# Side-chain changes in a minibinder against NADH-quinone oxidoreductase subunit C

The target is NADH-quinone oxidoreductase subunit C from Chloroflexota.

Target sequence: MTRALLGSDVADRINEAVPGAAIDSDQTDVWVRPESILDVATFLHGDGALDFSFLTSVTSIDYIEYFELVYRLLSMRNNHSVVMKSRCYGRDELSVPSVTGVWQGADFQEREIWDLMGIRFDGHPNLKRILLWEGFPGHPLRKDYLGQEGEPQRPEGIDA

Starting binder sequence: DPYRFISPSYEIDGKLYAAVYNIDKDRLYIFRDIDGKINLEPLPPKEYIKVGDKILKEIVKEV

A model of the two together, with the target as the first chain:
């Protein structure tokens, strides 16, 4: 059975390696500053005791006051897990570092977050819409999205 | 042919859907699966977004 590490223990380890990066924690989760995401991911992946070799998922939640990125991490070798989170304040021109250089499995999910939520991932090798077509207005999973007004005519067929 | 099936059909809210990846466009397309056949009519935008989001999360788990 995979053991969930205490978020507070992981936060302490993060701050030893990347000072000031972990800003909050609880029993399961650790919150890191958005600008530190790549340095923290690199540490979590590369540390022999943590050895977070697998990204289970990356998702985003729109809480209106901020977006919250959620990274679910697994060490297959050490059979443990942790949840890393980051709060991105603001609504426009948001960006965080891409973690595709650490976990290639982040590729499509960072593209989905860009496509549907409008958060950019700096350093992503191919950051473009993956689900919606070019020309679709805006980012429809945002809570302030006004997509029912003036929707463009959608392309038909398999090439949509 | 640039299209590849990347998932089995998924049931969401009582309907079956399939994801197809287009290599040339580097995009996913979501279609209804009706009686074992992919229906190429475009989905309504809200349905497409909801289903596509759910399917993308399942594909990552399988990889």
């Amino acid at each position: 059975m995979t053991r969930a590490l205490l978020g507070s223990d992981v936060a302490d380890r993060i701050n030893e390696a990347v000072p000031g990066a972990a800003i909050d924690s609880d029993q399961t989760d650790v919150w890191v500053r958005p600008e530190s995401i790549l340095d923290v991911a690199t540490f979590l992946h590369g540390d022999g005791a943590l050895d977070f070799s697998f990204l289970t998922s990356v998702t985003s939640i729109d809480y209106i006051e901020y977006f919250e990125l959620v990274y679910r991490l697994l060490s297959m070798r050490n059979n443990h897990s942790v949840v890393m989170k980051s709060r991105c304040y603001g609504r426009d021109e948001l960006s965080v570092p891409s973690v595709t250089g650490v976990w290639q499995g982040a590729d499509f999910q960072e593209r989905e977050i860009w496509d549907l939520m409008g958060i950019r991932f700096d350093g992503h090798p191919n950051l473009k819409r993956i689900l919606l077509w070019e020309g679709f207005p805006g980012h429809p999973l945002r809570k302030d999205y006004l997509g029912q007004e003036g929707e463009p005519q959608r392309p038909e067929g398999i090439d949509a | 042919d640039p299209y590849r099936f990347i998932s089995p059909s998924y049931e969401i809210d009582g309907k079956l859907y399939a994801a197809v990846y287009n290599i040339d466009k580097d995009r996913l397309y979501i279609f209804r699966d009706i009686d074992g056949k992919i229906n190429l009519e475009p989905l309504p935008p809200k349905e497409y977004i909801k289903v596509g989001d759910k399917i993308l999360k399942e594909i990552v788990k399988e990889v």

All structures and outcomes here come from computation, and none from experiment.

## The binder's loops and its contacts around target I130

Binder K25, in a loop, only grazes target K128. In the computational model, does K25->R tighten or loosen the complex?

Result: Neither; the modelled complex holds about as well as before. R25 rests against target D159, while binder Y3 loses its contact with target I158, so a gain and a loss may cancel. The starting sequence remains the incumbent, the best design so far, on which the next change is made.

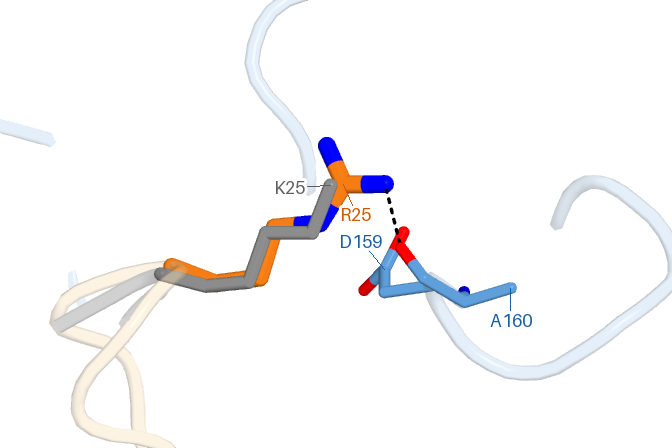
K25->R near target D159 and A160, with the old side chain in gray, the new one in orange and target residues in blue. Throughout, dashed lines are the polar contacts of just the one model drawn; a bond that most other predictions lack is treated as absent in the text.

Binder L43, also in a loop, has no lasting contact with the target. Is the L43->D design predicted to be better, worse or tied?

Result: Far worse, and the model cannot place the binder with confidence. No lost target contact explains this, though leucine may support the binder's own fold in a way that a charged side chain cannot. L43 stays.

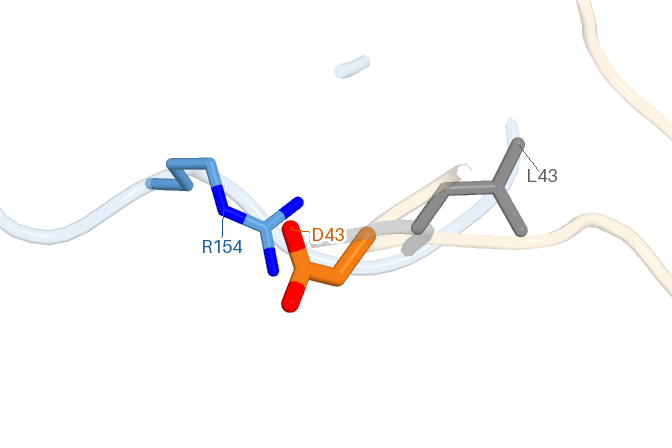
L43->D, laid onto the earlier design's pose, near target R154.

Binder L28, in strand 4, lies against target I130 and shares a backbone hydrogen bond with it. Binder K57, in the helix, touches target T59. What is the predicted verdict on L28->K with K57->L?

Result: Strongly detrimental, with no reliable pose, and neither change is kept. Putting a charge against the hydrophobic target I130 is a plausible cause, but the paired changes cannot be judged separately.

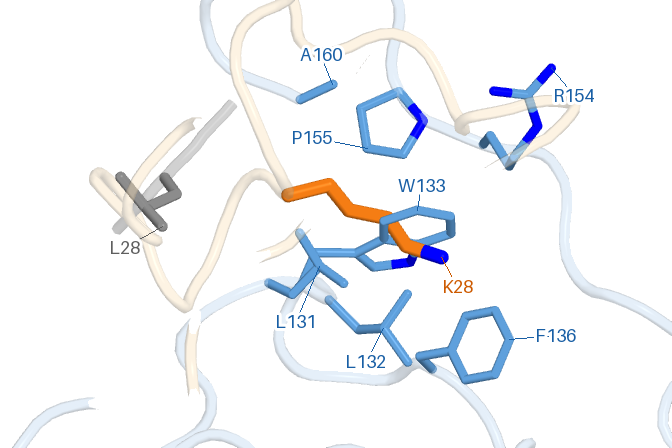
L28->K, laid onto the earlier design's pose, with target residues including L131, L132, W133 and F136.

Binder L56 reaches from the helix to target F108, E112, I130 and L131. Does L56->R tighten or loosen the modelled complex?

Result: It loosens the modelled complex, and the binder's placement becomes uncertain. Arginine could in principle pair with target E112, but this largely hydrophobic site probably suits a long, charged side chain poorly. The incumbent stands.

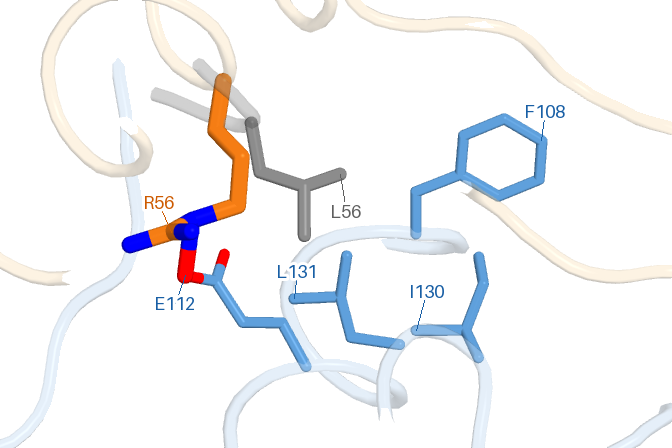
L56->R with target F108, E112, I130 and L131.

## The target's C-terminal tail and the binder's helix

Binder Y3, in strand 1, leans on target I158 and hydrogen-bonds to target D159. Which tag fits the prediction for Y3->H: better, worse or tie?

Result: Tie. H3 keeps no consistent contact with the target, which suggests that the tyrosine's contacts contribute little in this design. The incumbent retains Y3.

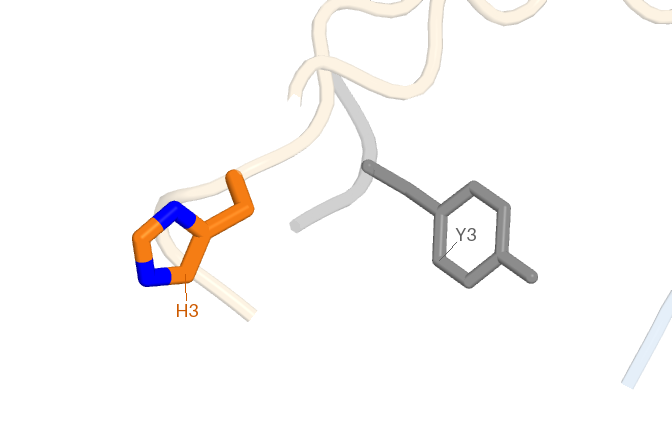
Y3->H, with the old binder laid onto the new pose and no target residue close enough to draw.

Binder P45, in the helix, sits against target E151. What is the computed verdict on P45->L?

Result: Strongly beneficial, and this design becomes the incumbent. L45 keeps the contact with target E151 and also reaches target F136. Covering that aromatic ring with a hydrophobic side chain is a likely source of the gain. Replacing proline also frees a backbone NH and eases a constraint on the chain, which may contribute.

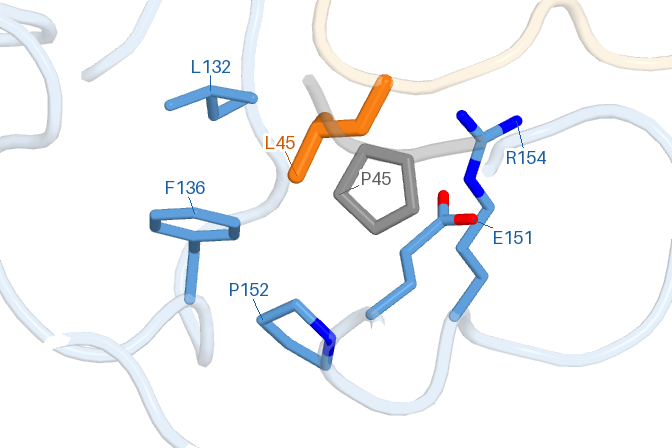
P45->L with target L132, F136, E151, P152 and R154.

Binder Y29, in strand 4, lies against target I158 and D159. Binder D53, in the helix, holds its negative charge near that of target E112. Do Y29->Q and D53->K together tighten or loosen the modelled complex?

Result: They tighten the modelled complex, and both are carried forward. Q29 still touches target I158 and hydrogen-bonds to the backbone of target G157 and I158, while K53 lies along target L116 and L141. Elsewhere, binder L28 trades target I130 for L131, and binder Y21 and I30 lose target F108 and L131, respectively. Relief of charge repulsion and the new hydrogen bonds could both help, but neither change can claim the credit alone.

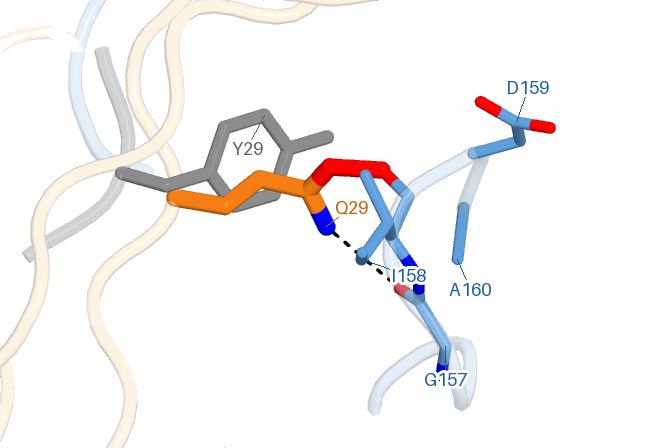
Y29->Q with target G157, I158, D159 and A160.

Binder Y3 touches target I158. Binder R27, in strand 4, lies across target I130 and W133 and hydrogen-bonds to the backbone of target A160. Is Y3->D with R27->Q predicted to be better, worse or tied?

Result: Worse, so both are dropped. D3 makes no stable target contact. Q27 keeps target I130 and bonds to the backbone of target R129 and L132, but gives up W133 and A160. Binder K25 gains a backbone hydrogen bond to target K128, while binder Q29 loses its bond to target G157. Since position 3 tolerates histidine, suspicion falls on the loss of arginine's reach, although the aspartate may also carry a cost.

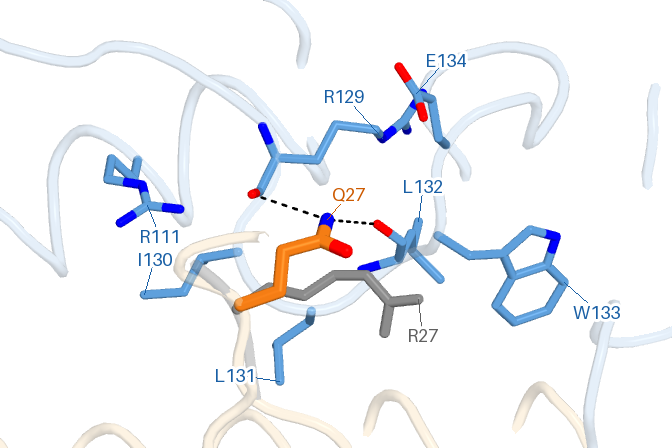
R27->Q with target residues including R129, I130, L132 and W133.

In the incumbent, binder L45 contacts target F136 and E151 and has a backbone hydrogen bond to the latter. What verdict does the model give L45->V?

Result: Neutral. V45 preserves all those interactions, and binder I49 gains contact with target L132. A smaller aliphatic side chain apparently serves about as well here. The incumbent keeps L45.

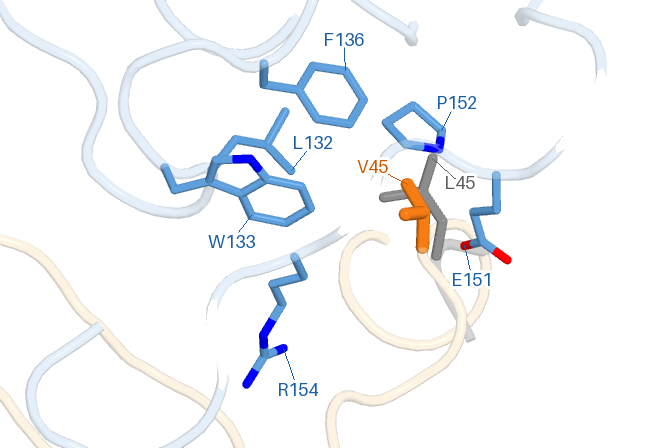
L45->V with target residues including L132, F136 and E151.

Binder P2, in a loop, brushes target D159, and binder F31, in strand 4, rests on target G157 and I158. Do P2->K and F31->R tighten or loosen the modelled complex?

Result: Neither; predicted binding is about the same, and the incumbent stands. K2 has no regular partner on the target, and R31 hydrogen-bonds to the backbone of target A160. Binder R27 gains interactions with target L131 and L132, and binder L28 with target I130. However, binder Q29 loses its bond to target G157, and binder P42 leaves target R154. These exchanges may simply balance.

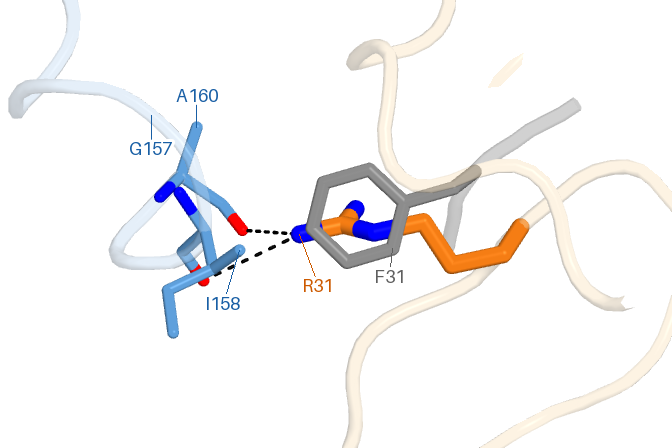
F31->R with target G157, I158 and A160.

## The binder's helix and loops

Binder L56 now contacts target F108, E112 and I130. What is the predicted verdict on L56->V?

Result: Beneficial, and V56 joins the incumbent. It sits against target F108, Q109 and L131. Contacts also form between binder Y21 and target F108, binder K25 and target A160, and binder L28 and target I130. The shorter side chain remains hydrophobic and may let the surrounding surfaces settle together more closely.

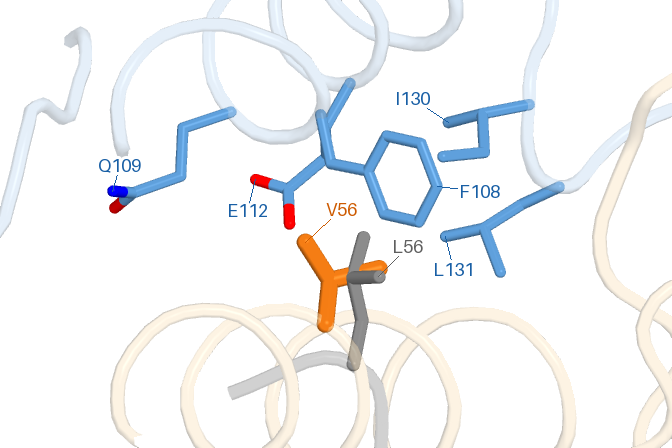
L56->V with target F108, Q109, E112, I130 and L131.

Binder K53 stretches along target E112, L116 and L141. Which tag fits the prediction for K53->S: better, worse or tie?

Result: Worse. S53 hydrogen-bonds to target E112 but reaches neither leucine. Lysine offers a long hydrocarbon stem for the leucines and a positive charge near the glutamate, and serine's hydrogen bond apparently cannot replace them. K53 stays.

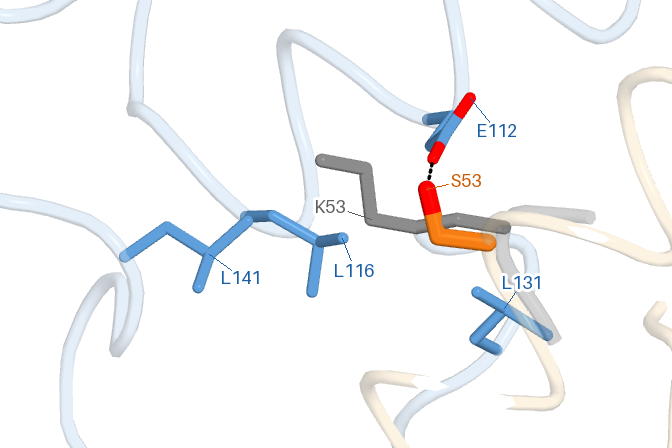
K53->S with target E112, L116, L131 and L141.

In the binder's loops, K25 rests on target A160, and L43 only skims target E151 and R154. Do K25->Y and L43->Y tighten or loosen the modelled complex?

Result: They loosen the modelled complex greatly and shift the pose, so neither is kept. Y25 hardly reaches target K128, and Y43 finds no stable target contact. Binder N22 and R27 lose their hydrogen bonds to the backbone of target I158 and A160, respectively, and binder L40 comes off target I158. Either bulky ring, or both, may disturb the hold on the target's tail.

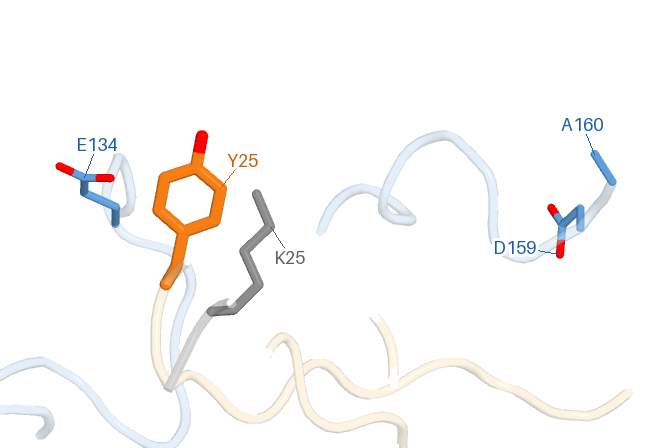
K25->Y with target E134, D159 and A160.

Binder V56 contacts target F108, Q109 and L131, and binder V60, a helical turn away, touches target Q109. Is V56->L with V60->L predicted to be better, worse or tied?

Result: Worse, and both valines stay. L56 returns to target F108, E112 and I130, L60 touches target F108 and Q109, and binder K53 gains a salt bridge to target E112. Against that, binder N22 loses its bond to target I158, and binder K25 and L28 lose target A160 and I130, respectively. The larger side chains may prop the surfaces apart, in keeping with the preference for valine at position 56.

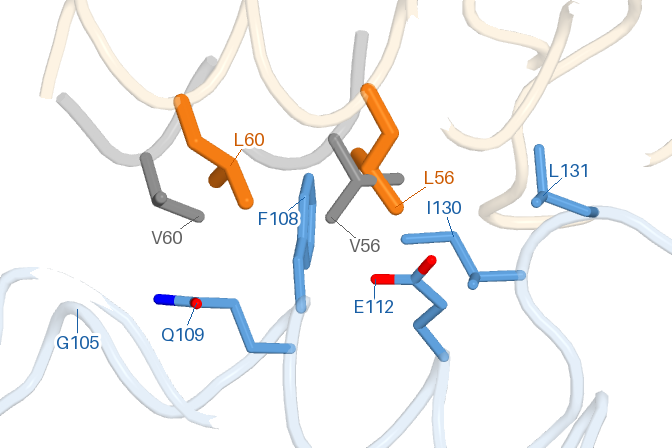
V56->L and V60->L with target G105, F108, Q109, E112, I130 and L131.

Binder L43 makes only glancing contact with target E151 and R154. What is the computed verdict on L43->E?

Result: Strongly detrimental, so L43 stays. E43 grazes the same residues, so its own contacts do not explain the drop. Binder R27 gains a hydrogen bond to the backbone of target L131, but binder N22, R27 and Q29 each lose one to the target's tail. Aspartate, glutamate and, in a paired change, tyrosine all fare badly here, suggesting that leucine helps shape the binder surface that receives the tail.

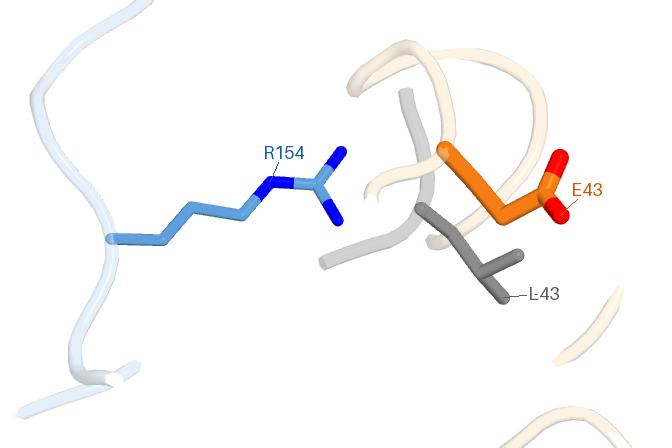
L43->E near target R154.

## Strand 4 and the helix face toward target F108 and L131

Binder F31 lies against target I158, and binder K57 just reaches target S57. Do F31->E and K57->Q tighten or loosen the modelled complex?

Result: They loosen the modelled complex, and the incumbent stands. E31 leaves target I158 for a salt bridge with target R154, and Q57 brushes target T59. Binder Y3 and N22 also lose target I158, and binder K25 loses target A160. The salt bridge may be a poor trade for these tail contacts, although a cost from Q57 cannot be excluded.

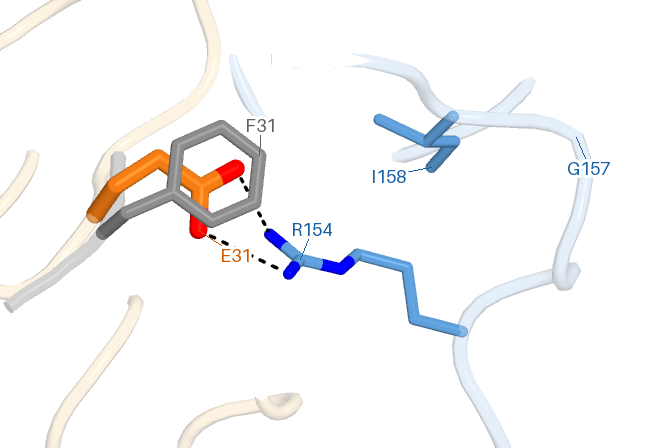
F31->E with target R154, G157 and I158.

Binder V60 touches target Q109. With binder V56 left in place, which tag fits the prediction for V60->L: better, worse or tie?

Result: Far worse, and V60 stays. L60 contacts target G105 as well as Q109, while binder P42 loses target E156. Leucine may crowd the target's helix, but the contacts do not explain why it costs more alone than together with V56->L.

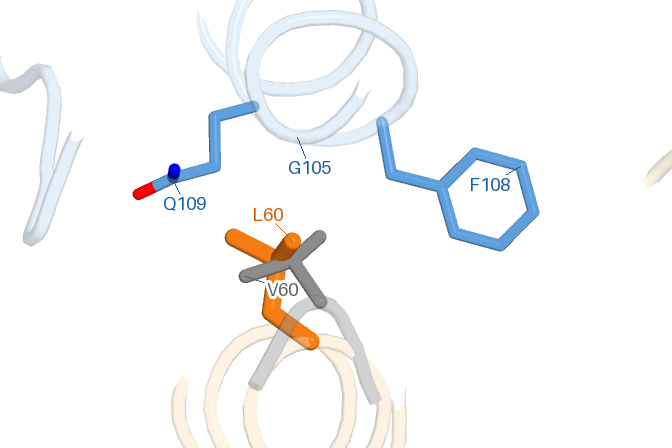
V60->L with target G105, F108 and Q109.

Binder V56 sits among target F108, Q109 and L131. What verdict does the model give V56->H?

Result: Strongly detrimental, so V56 stays. H56 keeps target F108 and both touches and hydrogen-bonds to target E112, but gives up Q109 and L131. Binder K53 loses target E112, and binder I59 loses target F108. Taken with the arginine and leucine designs, this suggests a site that prefers a compact, nonpolar side chain.

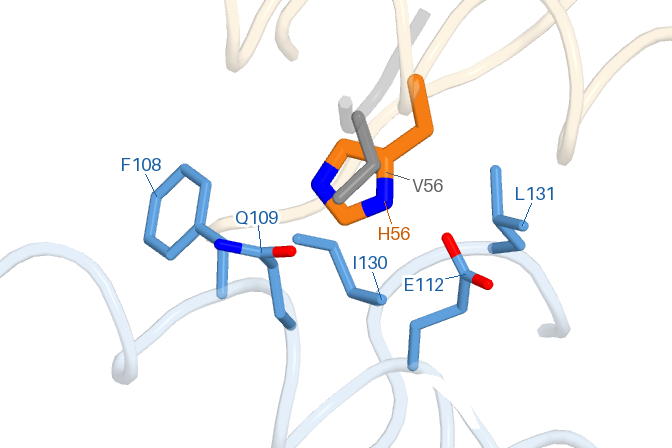
V56->H with target F108, Q109, E112, I130 and L131.

Binder Y3 leans on target I158, and binder G52, in the helix, lightly touches target L131. Do Y3->S and G52->W tighten or loosen the modelled complex?

Result: They loosen the modelled complex greatly, leaving no dependable pose, and neither is kept. Glycine may mark a place with little room, where tryptophan would clash. The tolerance of histidine at position 3 fits that reading, but G52->W is not tested alone.

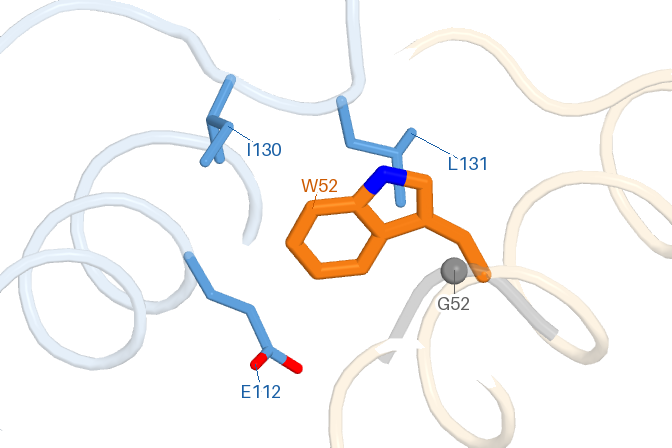
G52->W with target E112, I130 and L131.

## The interface as a whole

The best design overall carries Y29->Q, P45->L, D53->K and L56->V. It is predicted to bind far better than the starting design, and its interface is modelled with confidence.

Its sequence is: DPYRFISPSYEIDGKLYAAVYNIDKDRLQIFRDIDGKINLEPLPLKEYIKVGKKIVKEIVKEV

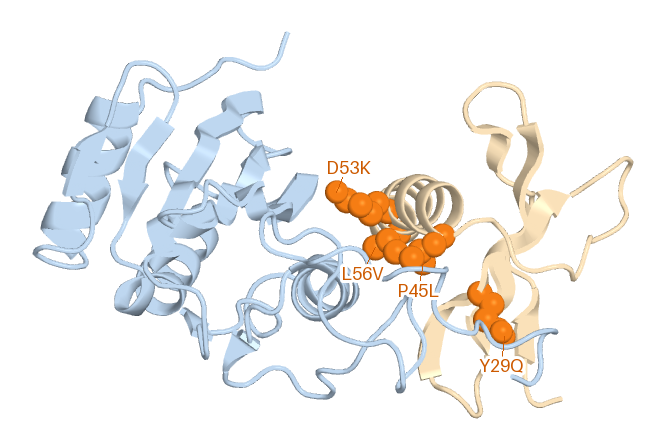
The whole final complex, with the target in pale blue, the binder in pale orange and the side chains that differ from the start as orange spheres.

Along the binder's helix, the predictions favor nonpolar contacts of suitable size. They favor leucine or valine at position 45 against target F136, and valine at positions 56 and 60 against the target helix bearing F108 and Q109. At position 53 they favor lysine, which covers target L116 and L141 beside the acidic E112. Binder Y48, I49 and I59 extend this face, though no design varies them.

In strand 4, the favored design keeps binder R27 across target I130 and W133, and binder L28 paired by its backbone with target I130. Binder Q29 hydrogen-bonds to the backbone of the target's tail, and binder F31 covers target I158. These preferences are less certain because they rest on paired changes, one of which tolerates arginine at position 31. Binder D26, never varied, adds a salt bridge to target R111.

The predictions disfavor acidic replacements for binder L43, larger or polar side chains at position 56, leucine at 60 and serine at 53. More tentatively, they disfavor a charge at 28 and bulk at 52. Overall, they favor preserving the close hydrophobic fit and the hold on the target's tail over gaining a hydrogen bond or salt bridge at their expense.